Scientist: The target is a BlaI/MecI/CopY family transcriptional regulator from a Bacteroidaceae bacterium.

Target sequence: MNNNKIMKALTKAEMEVMNVLWDVSQALTVHEIVAQYPEPQPAYTTVGTFLKILEAKGYVEHHRKDVTGRTFYYSPMLTREKYTTQVLNDVKNTLFGNSAKRFCSFLIQNEELSESDLKEILTLIHNS

Starting minibinder: SKRFKLFLKLMAPLFKEAKKRLSGEDAKEIEKFIKYLRSVLKSDDDDSADTVEEVRKRLFDLLDYLESNNPSFEYILQAFRQLFDIFVSN

Computed backbone of the complex, before any changes:
């Protein structure tokens, strides 16, 4: 059976860390991550805790710059696009029987979505 | 803010689809939340920081409530949390 591990949900605080990592597009230390936050910035130890949680959830990995160094650099294990694709696939699987046709029909028949709204949703799905 | 408005428009009917699999008080709480989302869409201040935070709080409270009563729905309820992150965090 070709099932991937179910992605665990992110809290608001965890998502903020992920957005920093996705936006900067390079491996960052904890201090560099904190530097991306607007005031008031979180304590570096708090961000360090979130990074450990994100590693346990499979979203983030770390490495050292050198074999004797104590500074960890963190990077995302999946792109923002892949994350978005997996989320939309989960919705399709659970509510629409893993049918792209049923999911697309649902979107088209949605009375609350304008034609402009549909175009934007499809653009988001396509770019993910 | 435009993506937040789009999120609101998408979530109401998604919750309607999920409601078909629920009954009793759980279905009533979903209907209350759908009405709330529609009221936010009609307001002039539907994308303010305070409004976005209140929607997030009420959404995640509802999803936690539904998950506690319906553990087999964990997968789709997780997906609904993640949809908020996708639409609002960009």
């Amino acid at each position: 059976m070709n099932n991937n591990k179910i992605m665990k949900a992110l809290t608001k605080a965890e998502m903020e860390v992920m957005n920093v990592l996705w936006d900067v597009s390079q491996a960052l230390t904890v201090h560099e991550i904190v530097a991306q936050y607007p005031e008031p910035q979180p304590a570096y130890t708090t961000v360090g805790t979130f990074l450990k949680i994100l590693e346990a959830k499979g979203y983030v990995e770390h490495h050292r710059k050198d074999v004797t160094g104590r500074t960890f650099y963190y990077s995302p294990m999946l792109t923002r696009e892949k994350y978005t694709t997996q989320v939309l696939n989960d919705v399709k699987n659970t509510l629409f029987g893993n049918s792209a046709k049923r999911f697309c029909s649902f979107l088209i028949q949605n009375e609350e979505l304008s034609e402009s709204d549909l175009k934007e949703i499809l653009t988001l799905i396509h770019n993910s | 803010s435009k993506r937040f408005k789009l999120f609101l428009k998408l979530m109401a009917p998604l919750f309607k689809e999920a409601k078909k699999r629920l009954s009793g008080e759980d279905a009533k709480e979903i209907e209350k939340f759908i009405k709330y989302l529609r009221s936010v869409l009609k307001s002039d201040d539907d994308d303010s920081a305070d409004t976005v935070e209140e929607v997030r709080k009420r959404l995640f409270d509802l999803l936690d409530y539904l998950e506690s009563n319906n553990p087999s729905f964990e997968y789709i309820l997780q997906a609904f949390r993640q949809l908020f992150d996708i639409f609002v965090s960009n």

Colleague: All the structures and outcomes here are computed, and none has been tested experimentally.

Scientist: The first step combines R3L, R56L, L83Y and D85T in the binder. What happens?

Colleague: Predicted binding is greatly reduced, and the variant has no reliable placement on the target. In the starting design, L83 sits against target V87 and V91, and D85 against M15, while both arginines only graze the target. Tyrosine might crowd the two valines, but the edits cannot be separated. The starting design remains the parent.

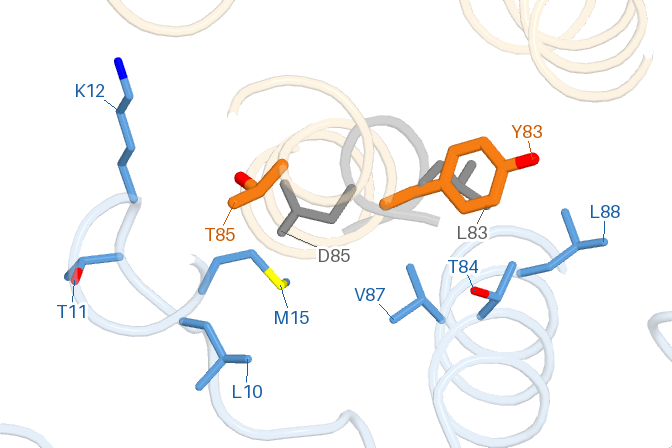
Binder edits L83Y and D85T near target M15, V87 and L88, with old side chains gray, new ones orange and target residues blue. Throughout, dashed lines are the polar contacts of just the one model drawn; only those that persist from model to model count as bonds in the text.

Scientist: What about R21H, in helix 1?

Colleague: It ranks about the same, so the parent stays. The arginine lies against target L95 and hydrogen-bonds to its backbone, whereas the shorter histidine hardly reaches it. That hydrogen bond appears to be dispensable.

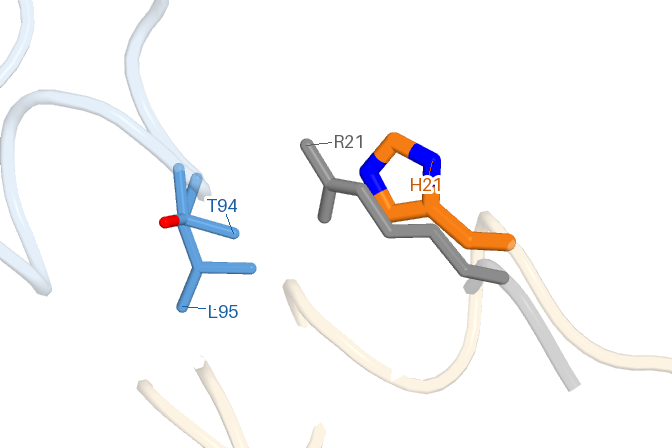
Binder edit R21H beside target T94 and L95.

Scientist: And E17D, a turn earlier in that helix?

Colleague: That is predicted to impair binding, and it is not kept. Glutamate rests against target F96 and F106, while aspartate makes no lasting contact. The charge is the same, so the likely difference is reach: glutamate's extra methylene can meet the rings while holding the carboxylate farther out.

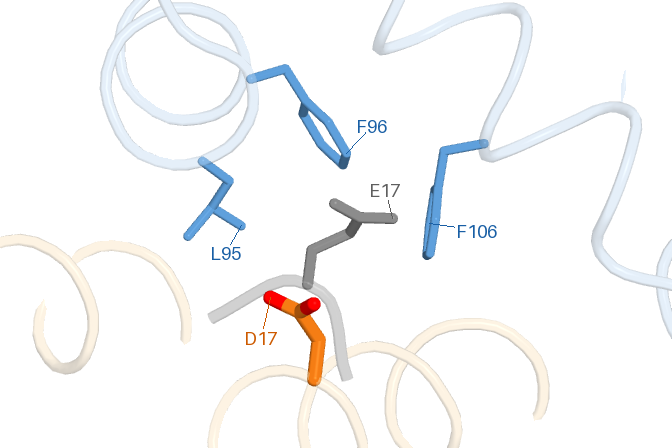
Binder edit E17D with target L95, F96 and F106.

Scientist: How does D85M fare, in helix 4?

Colleague: It ranks higher and becomes the parent. Both side chains contact target M15, but a flexible, nonpolar methionine probably suits that neighbor better than a carboxylate, which is costly to shield from water. Binder L83 also gains a contact with target L88.

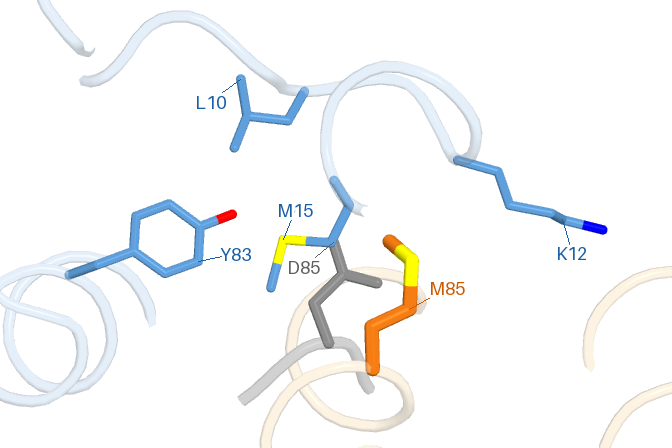
Binder edit D85M among target L10, K12, M15 and Y83.

Scientist: What does L14Q do to this new parent?

Colleague: The variant is expected to be a much weaker binder, with no dependable pose, and is dropped. L14 in helix 1 nestles against target V91, F96 and F106. Glutamine would bring a polar amide into that hydrophobic cluster, presumably without hydrogen-bond partners to replace the water it sheds.

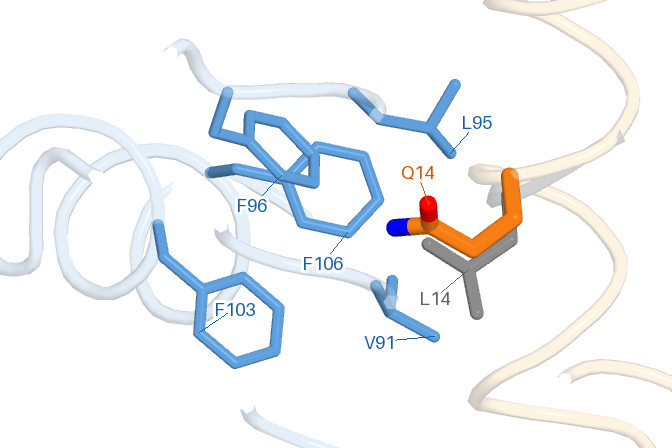
Binder edit L14Q, laid onto the parent's pose, with target V91, F96 and F106.

Scientist: Next is Q82L, in helix 4.

Colleague: It ranks far lower, so Q82 stays. The glutamine touches target V87 and hydrogen-bonds to Y83 and the backbone of L10. Leucine touches all three residues but cannot form those bonds. This suggests the site needs a polar group, despite its hydrophobic surroundings.

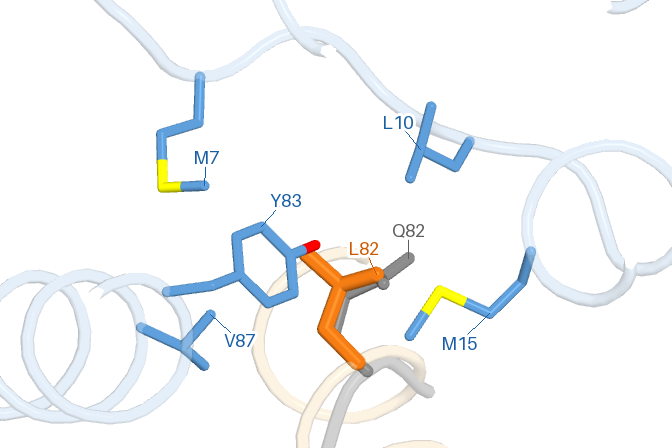
Binder edit Q82L with target L10, Y83 and V87.

Scientist: Suppose E17Q and F87L go in together.

Colleague: Predicted binding is reduced, and neither is kept. Glutamine preserves the contacts of E17 with target F96 and F106. At the far end of helix 4, leucine loses the contact F87 makes with target L124. Losing the ring's reach is a plausible cause, though removing the charge at 17 could also matter.

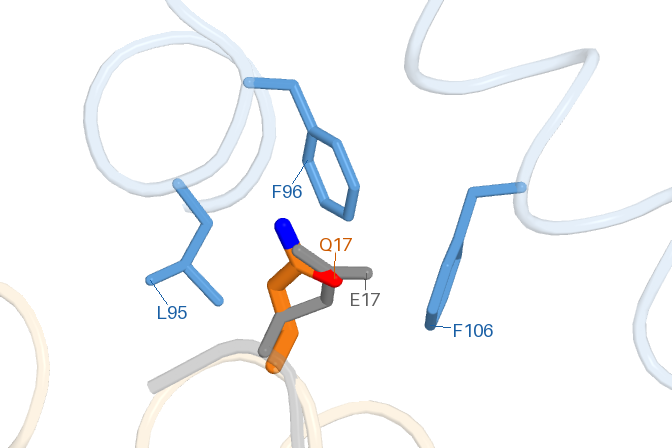
Binder edit E17Q beside target L95, F96 and F106.

Scientist: What about R56Q with F60H, both in helix 3?

Colleague: Predicted binding is essentially unchanged, and the parent stands. R56 puts a positive charge near target K12, and glutamine removes it while only brushing the lysine. Neither residue at 60 holds a target contact, and binder Y75 loses touch with target I6. Any electrostatic relief may be small or offset.

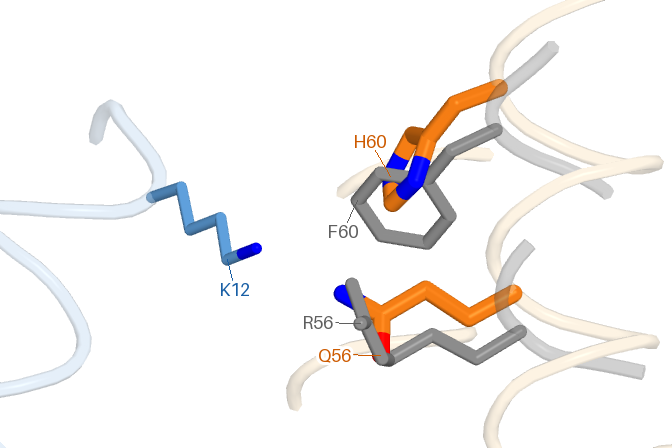
Binder edits R56Q and F60H, with target K12.

Scientist: And L14D with F60D?

Colleague: The pair is predicted to impair binding severely, leaving no trustworthy pose, and is discarded. Aspartate at 14 would bury a charge against target V91, F96 and F106, which fits the result with glutamine. F60 is not a steady part of the interface, but replacing it might also disturb the binder's fold.

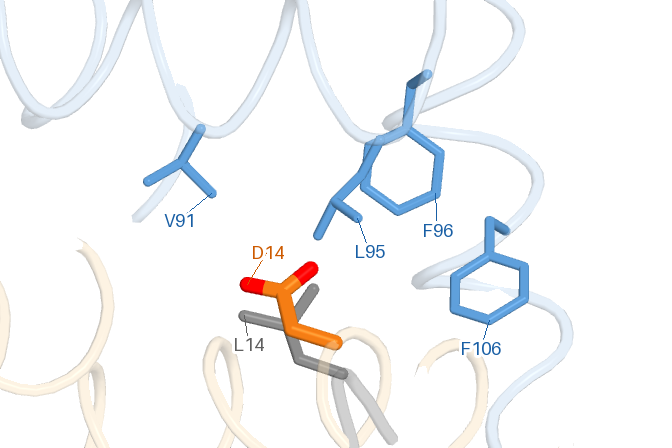
Binder edit L14D with target V91, L95, F96 and F106.

Scientist: The next step brings K2Y, L14I, Y75G and M85Q.

Colleague: It ranks lower, so none carries forward. Tyrosine at 2 hydrogen-bonds to target D117 and leans on E120, which the lysine only grazes. Glutamine at 85 keeps the M15 contact and adds a hydrogen bond to the target's L10 backbone. However, isoleucine at 14 retains only F106, and glycine gives up Y75's contact with target I6 and its hydrogen bond to D90. Glycine also tends to destabilize helices. These losses may outweigh the new bonds, but no single edit can be blamed.

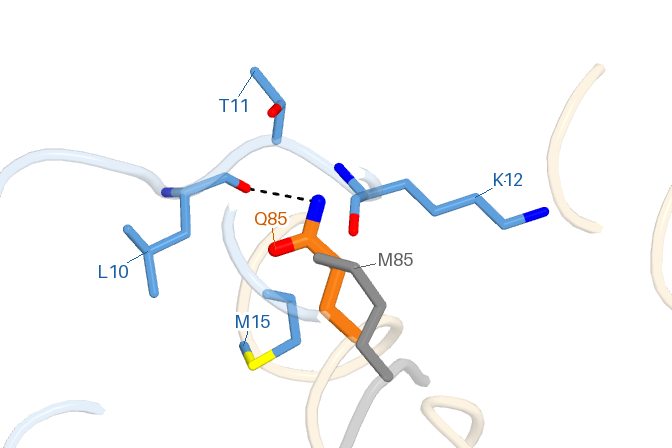
Binder edit M85Q among target L10, T11, K12 and M15.

Scientist: How about P13I, in helix 1?

Colleague: It ranks level with the parent and is not adopted. Proline touches target F106 and N110, and isoleucine extends that to E112 and L113. Meanwhile, binder L14 loses its contact with F106, so the gain may be cancelled next door.

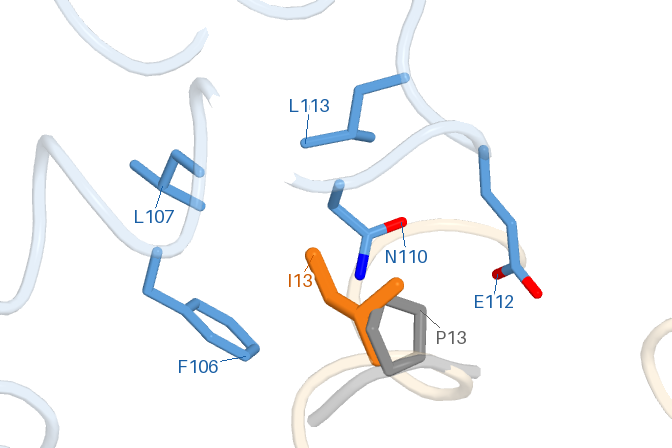
Binder edit P13I with target F106, N110, E112 and L113.

Scientist: What happens with K9Y and Q82I?

Colleague: Predicted binding falls sharply, no convincing pose emerges, and both are left behind. In the parent, K9 in helix 1 forms a salt bridge with target D117, and Q82 hydrogen-bonds to target Y83 and the L10 backbone. Tyrosine lacks the charge and isoleucine the amide. That agrees with Q82L, but leaves the share due to K9Y unknown.

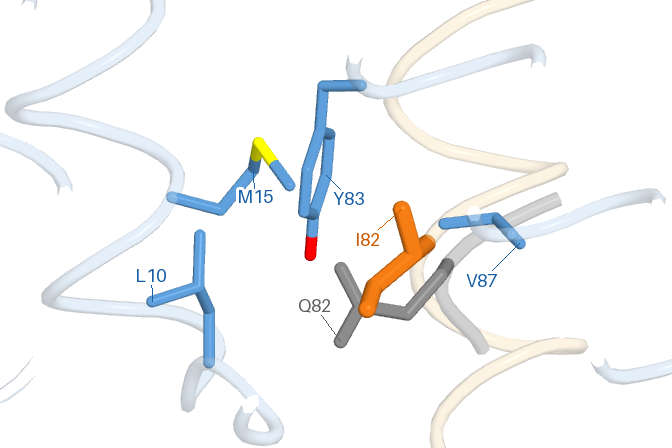
Binder edit Q82I with target L10, Y83 and V87.

Scientist: And L14Y by itself?

Colleague: It is expected to be a weaker binder, so leucine stays. Tyrosine keeps target V91, F96 and F106 and also reaches L95 and F103. Binder E17 picks up target L95, while binder F80 shifts from L95 to V91. The extra contact brings no benefit, perhaps because the bulky ring and polar hydroxyl fit less comfortably than leucine.

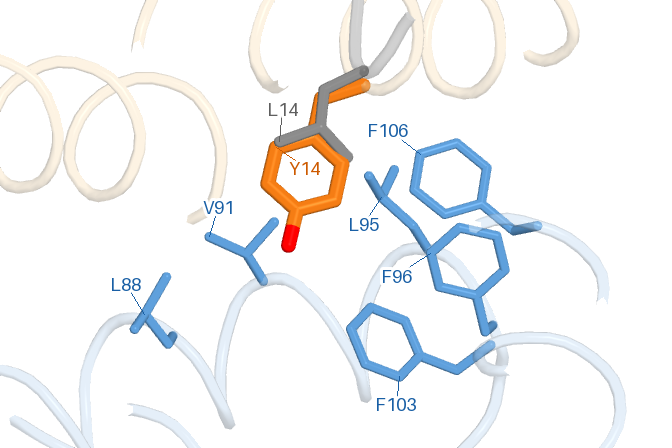
Binder edit L14Y among target V91, L95, F96, F103 and F106.

Scientist: What about F80W, in helix 4?

Colleague: It ranks much lower and is set aside. Phenylalanine lies against target L95, and tryptophan touches both L95 and V91. Binder I76 loses target V91, while binder Q82 gains contact with target L10. The larger ring may disrupt nearby packing, but the contacts alone do not explain so large a drop.

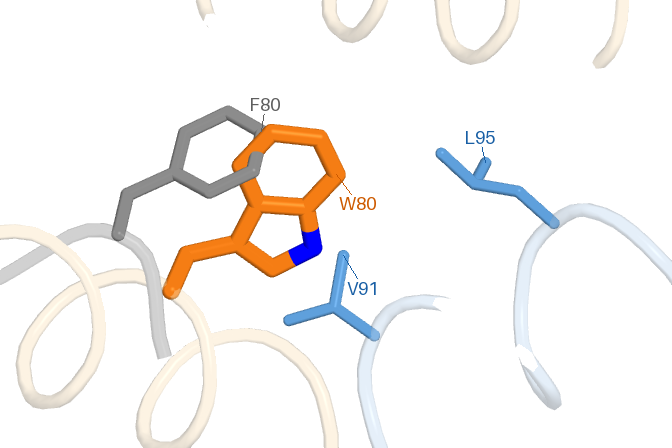
Binder edit F80W beside target V91 and L95.

Scientist: Now take I86V and S89H.

Colleague: Together they are predicted to improve binding, and this variant becomes the parent. Valine in helix 4 keeps target Y83 and T84 but lets go of V87. In the loop that follows, histidine rests against target N19, which serine scarcely reaches. Binder L10 gains target I121 and binder A79 gains target D90, while I76 loses target V91. The helices may settle more comfortably, though neither edit can be credited alone.

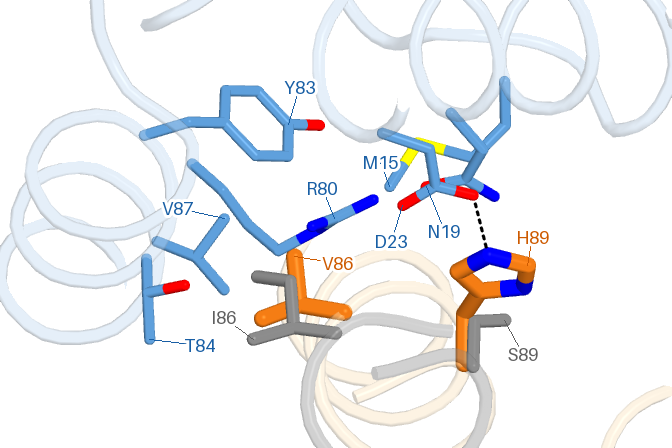
Binder edits I86V and S89H with target N19, Y83, T84 and V87.

Scientist: What follows from K2M, K5R, I34V and R56E?

Colleague: Predicted binding is improved, and all four pass into the new parent. Positions 2, 5 and 34 have no persistent target contact before or after. R56E replaces a like charge near target K12 with an opposite one, although the glutamate only skims it. Elsewhere, binder P13, A79 and M85 gain target N110, V91 and T11 respectively, and E17 loses F106. Charge attraction could help, but the earlier step containing R56Q brought no gain, and the cause remains uncertain.

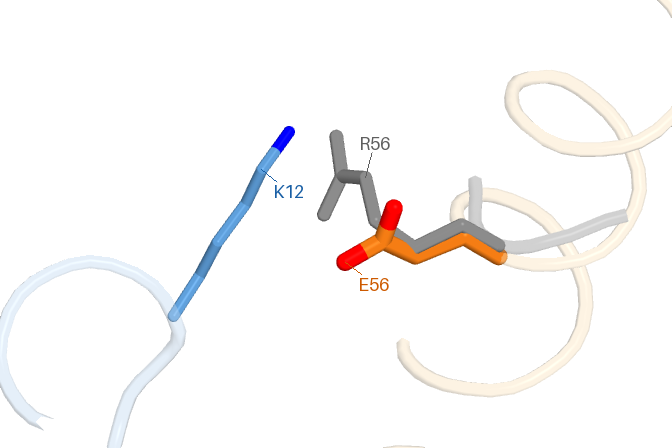
Binder edit R56E near target K12.

Scientist: And E17D, L62V, Y75A and V88K together?

Colleague: That variant ranks lower, and the parent is retained. Aspartate only brushes the target's L95 and F96, where glutamate sits firmly. Alanine gives up Y75's hydrogen bond to target N3 and its contact with I6. Positions 62 and 88 stay clear of the target. Binder E56 gains a salt bridge with target K12 and H89 gains contact with N19, but R21 loses target T94 and L95, and A79 loses D90. Given its earlier result, E17D probably contributes to the decline.

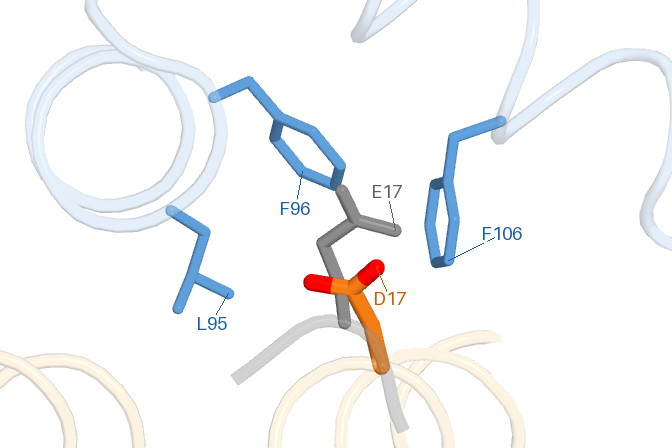
Binder edit E17D with target L95, F96 and F106.

Scientist: What does P13Y do?

Colleague: It is predicted to impair binding, so proline stays. Both residues touch target F106 and N110. Binder E17 regains F106, but Y75 loses target I6 and M85 loses T11. Since isoleucine is tolerated here, the larger ring may be nudging the binder and loosening contacts along helix 4.

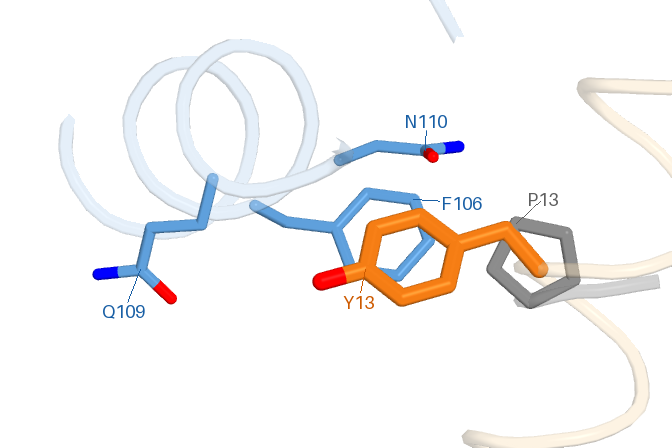
Binder edit P13Y beside target F106, Q109 and N110.

Scientist: Then there is K9E, E17K, Q82L and V86H.

Colleague: This is expected to be a far weaker binder, with no credible placement, and is not taken up. K9E turns a salt-bridge partner of target D117 into a like charge. E17K reverses the charge beside target L95 and F96, Q82L removes the hydrogen-bonding amide, and V86H puts a polar ring against target Y83, T84 and V87. Q82L alone already carries a large predicted penalty, so the others' effects are unresolved.

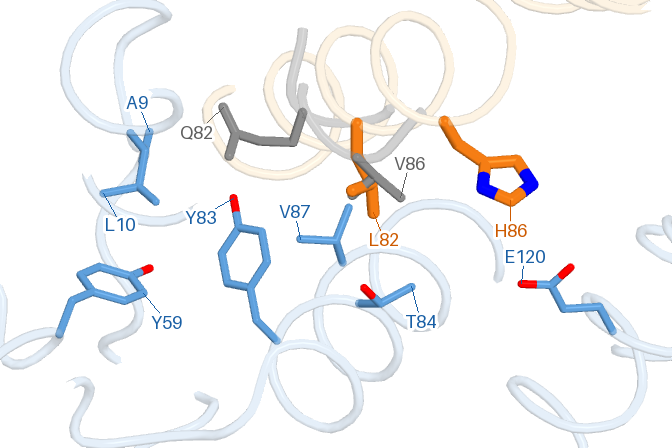
Binder edits Q82L and V86H with target L10, Y83, T84 and V87.

Scientist: Which design comes out best overall?

Colleague: The one carrying K2M, K5R, I34V, R56E, D85M, I86V and S89H. It ranks far higher than the start, and its interface is predicted with confidence.

Final minibinder: SMRFRLFLKLMAPLFKEAKKRLSGEDAKEIEKFVKYLRSVLKSDDDDSADTVEEVEKRLFDLLDYLESNNPSFEYILQAFRQLFMVFVHN

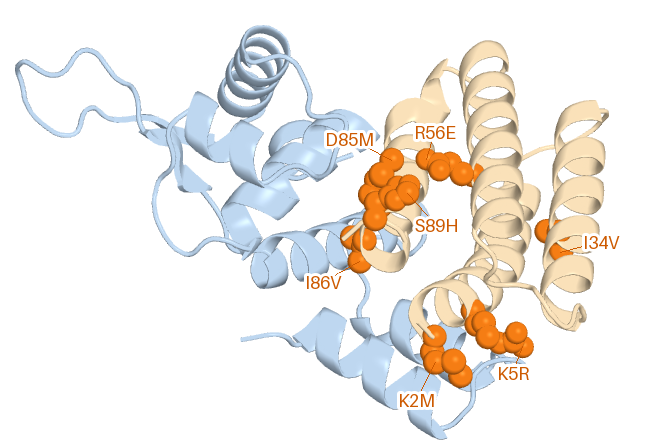
The whole final complex, with the target pale blue, the binder pale orange and side chains that differ from the start as orange spheres.

Scientist: So what does this target want from a binder?

Colleague: The predictions favor well-fitted hydrophobic side chains on helices 1 and 4, with a few precisely placed polar groups. The clearest preferences are leucine at binder 14 against target V91, F96 and F106, phenylalanine at 80 against L95, and glutamine at 82 bonding to Y83 and the L10 backbone. Position 17 favors glutamate over the shorter aspartate, and 85 favors methionine over aspartate, near target T11, K12 and M15.

The modelled interface also draws on binder L6 and L10 against target I121, K9 pairing with D117, Y75 against I6, L83 and V86 around V87, F87 against L124, and H89 at N19. Acidic E56 lies near target K12. Support for these is less direct, since none is edited alone. Histidine at 21 and isoleucine at 13 are tolerated.

The predictions argue against polar or charged residues at binder 14, a purely hydrophobic residue at 82, and larger rings at 13, 14 or 80, even where they touch more of the target.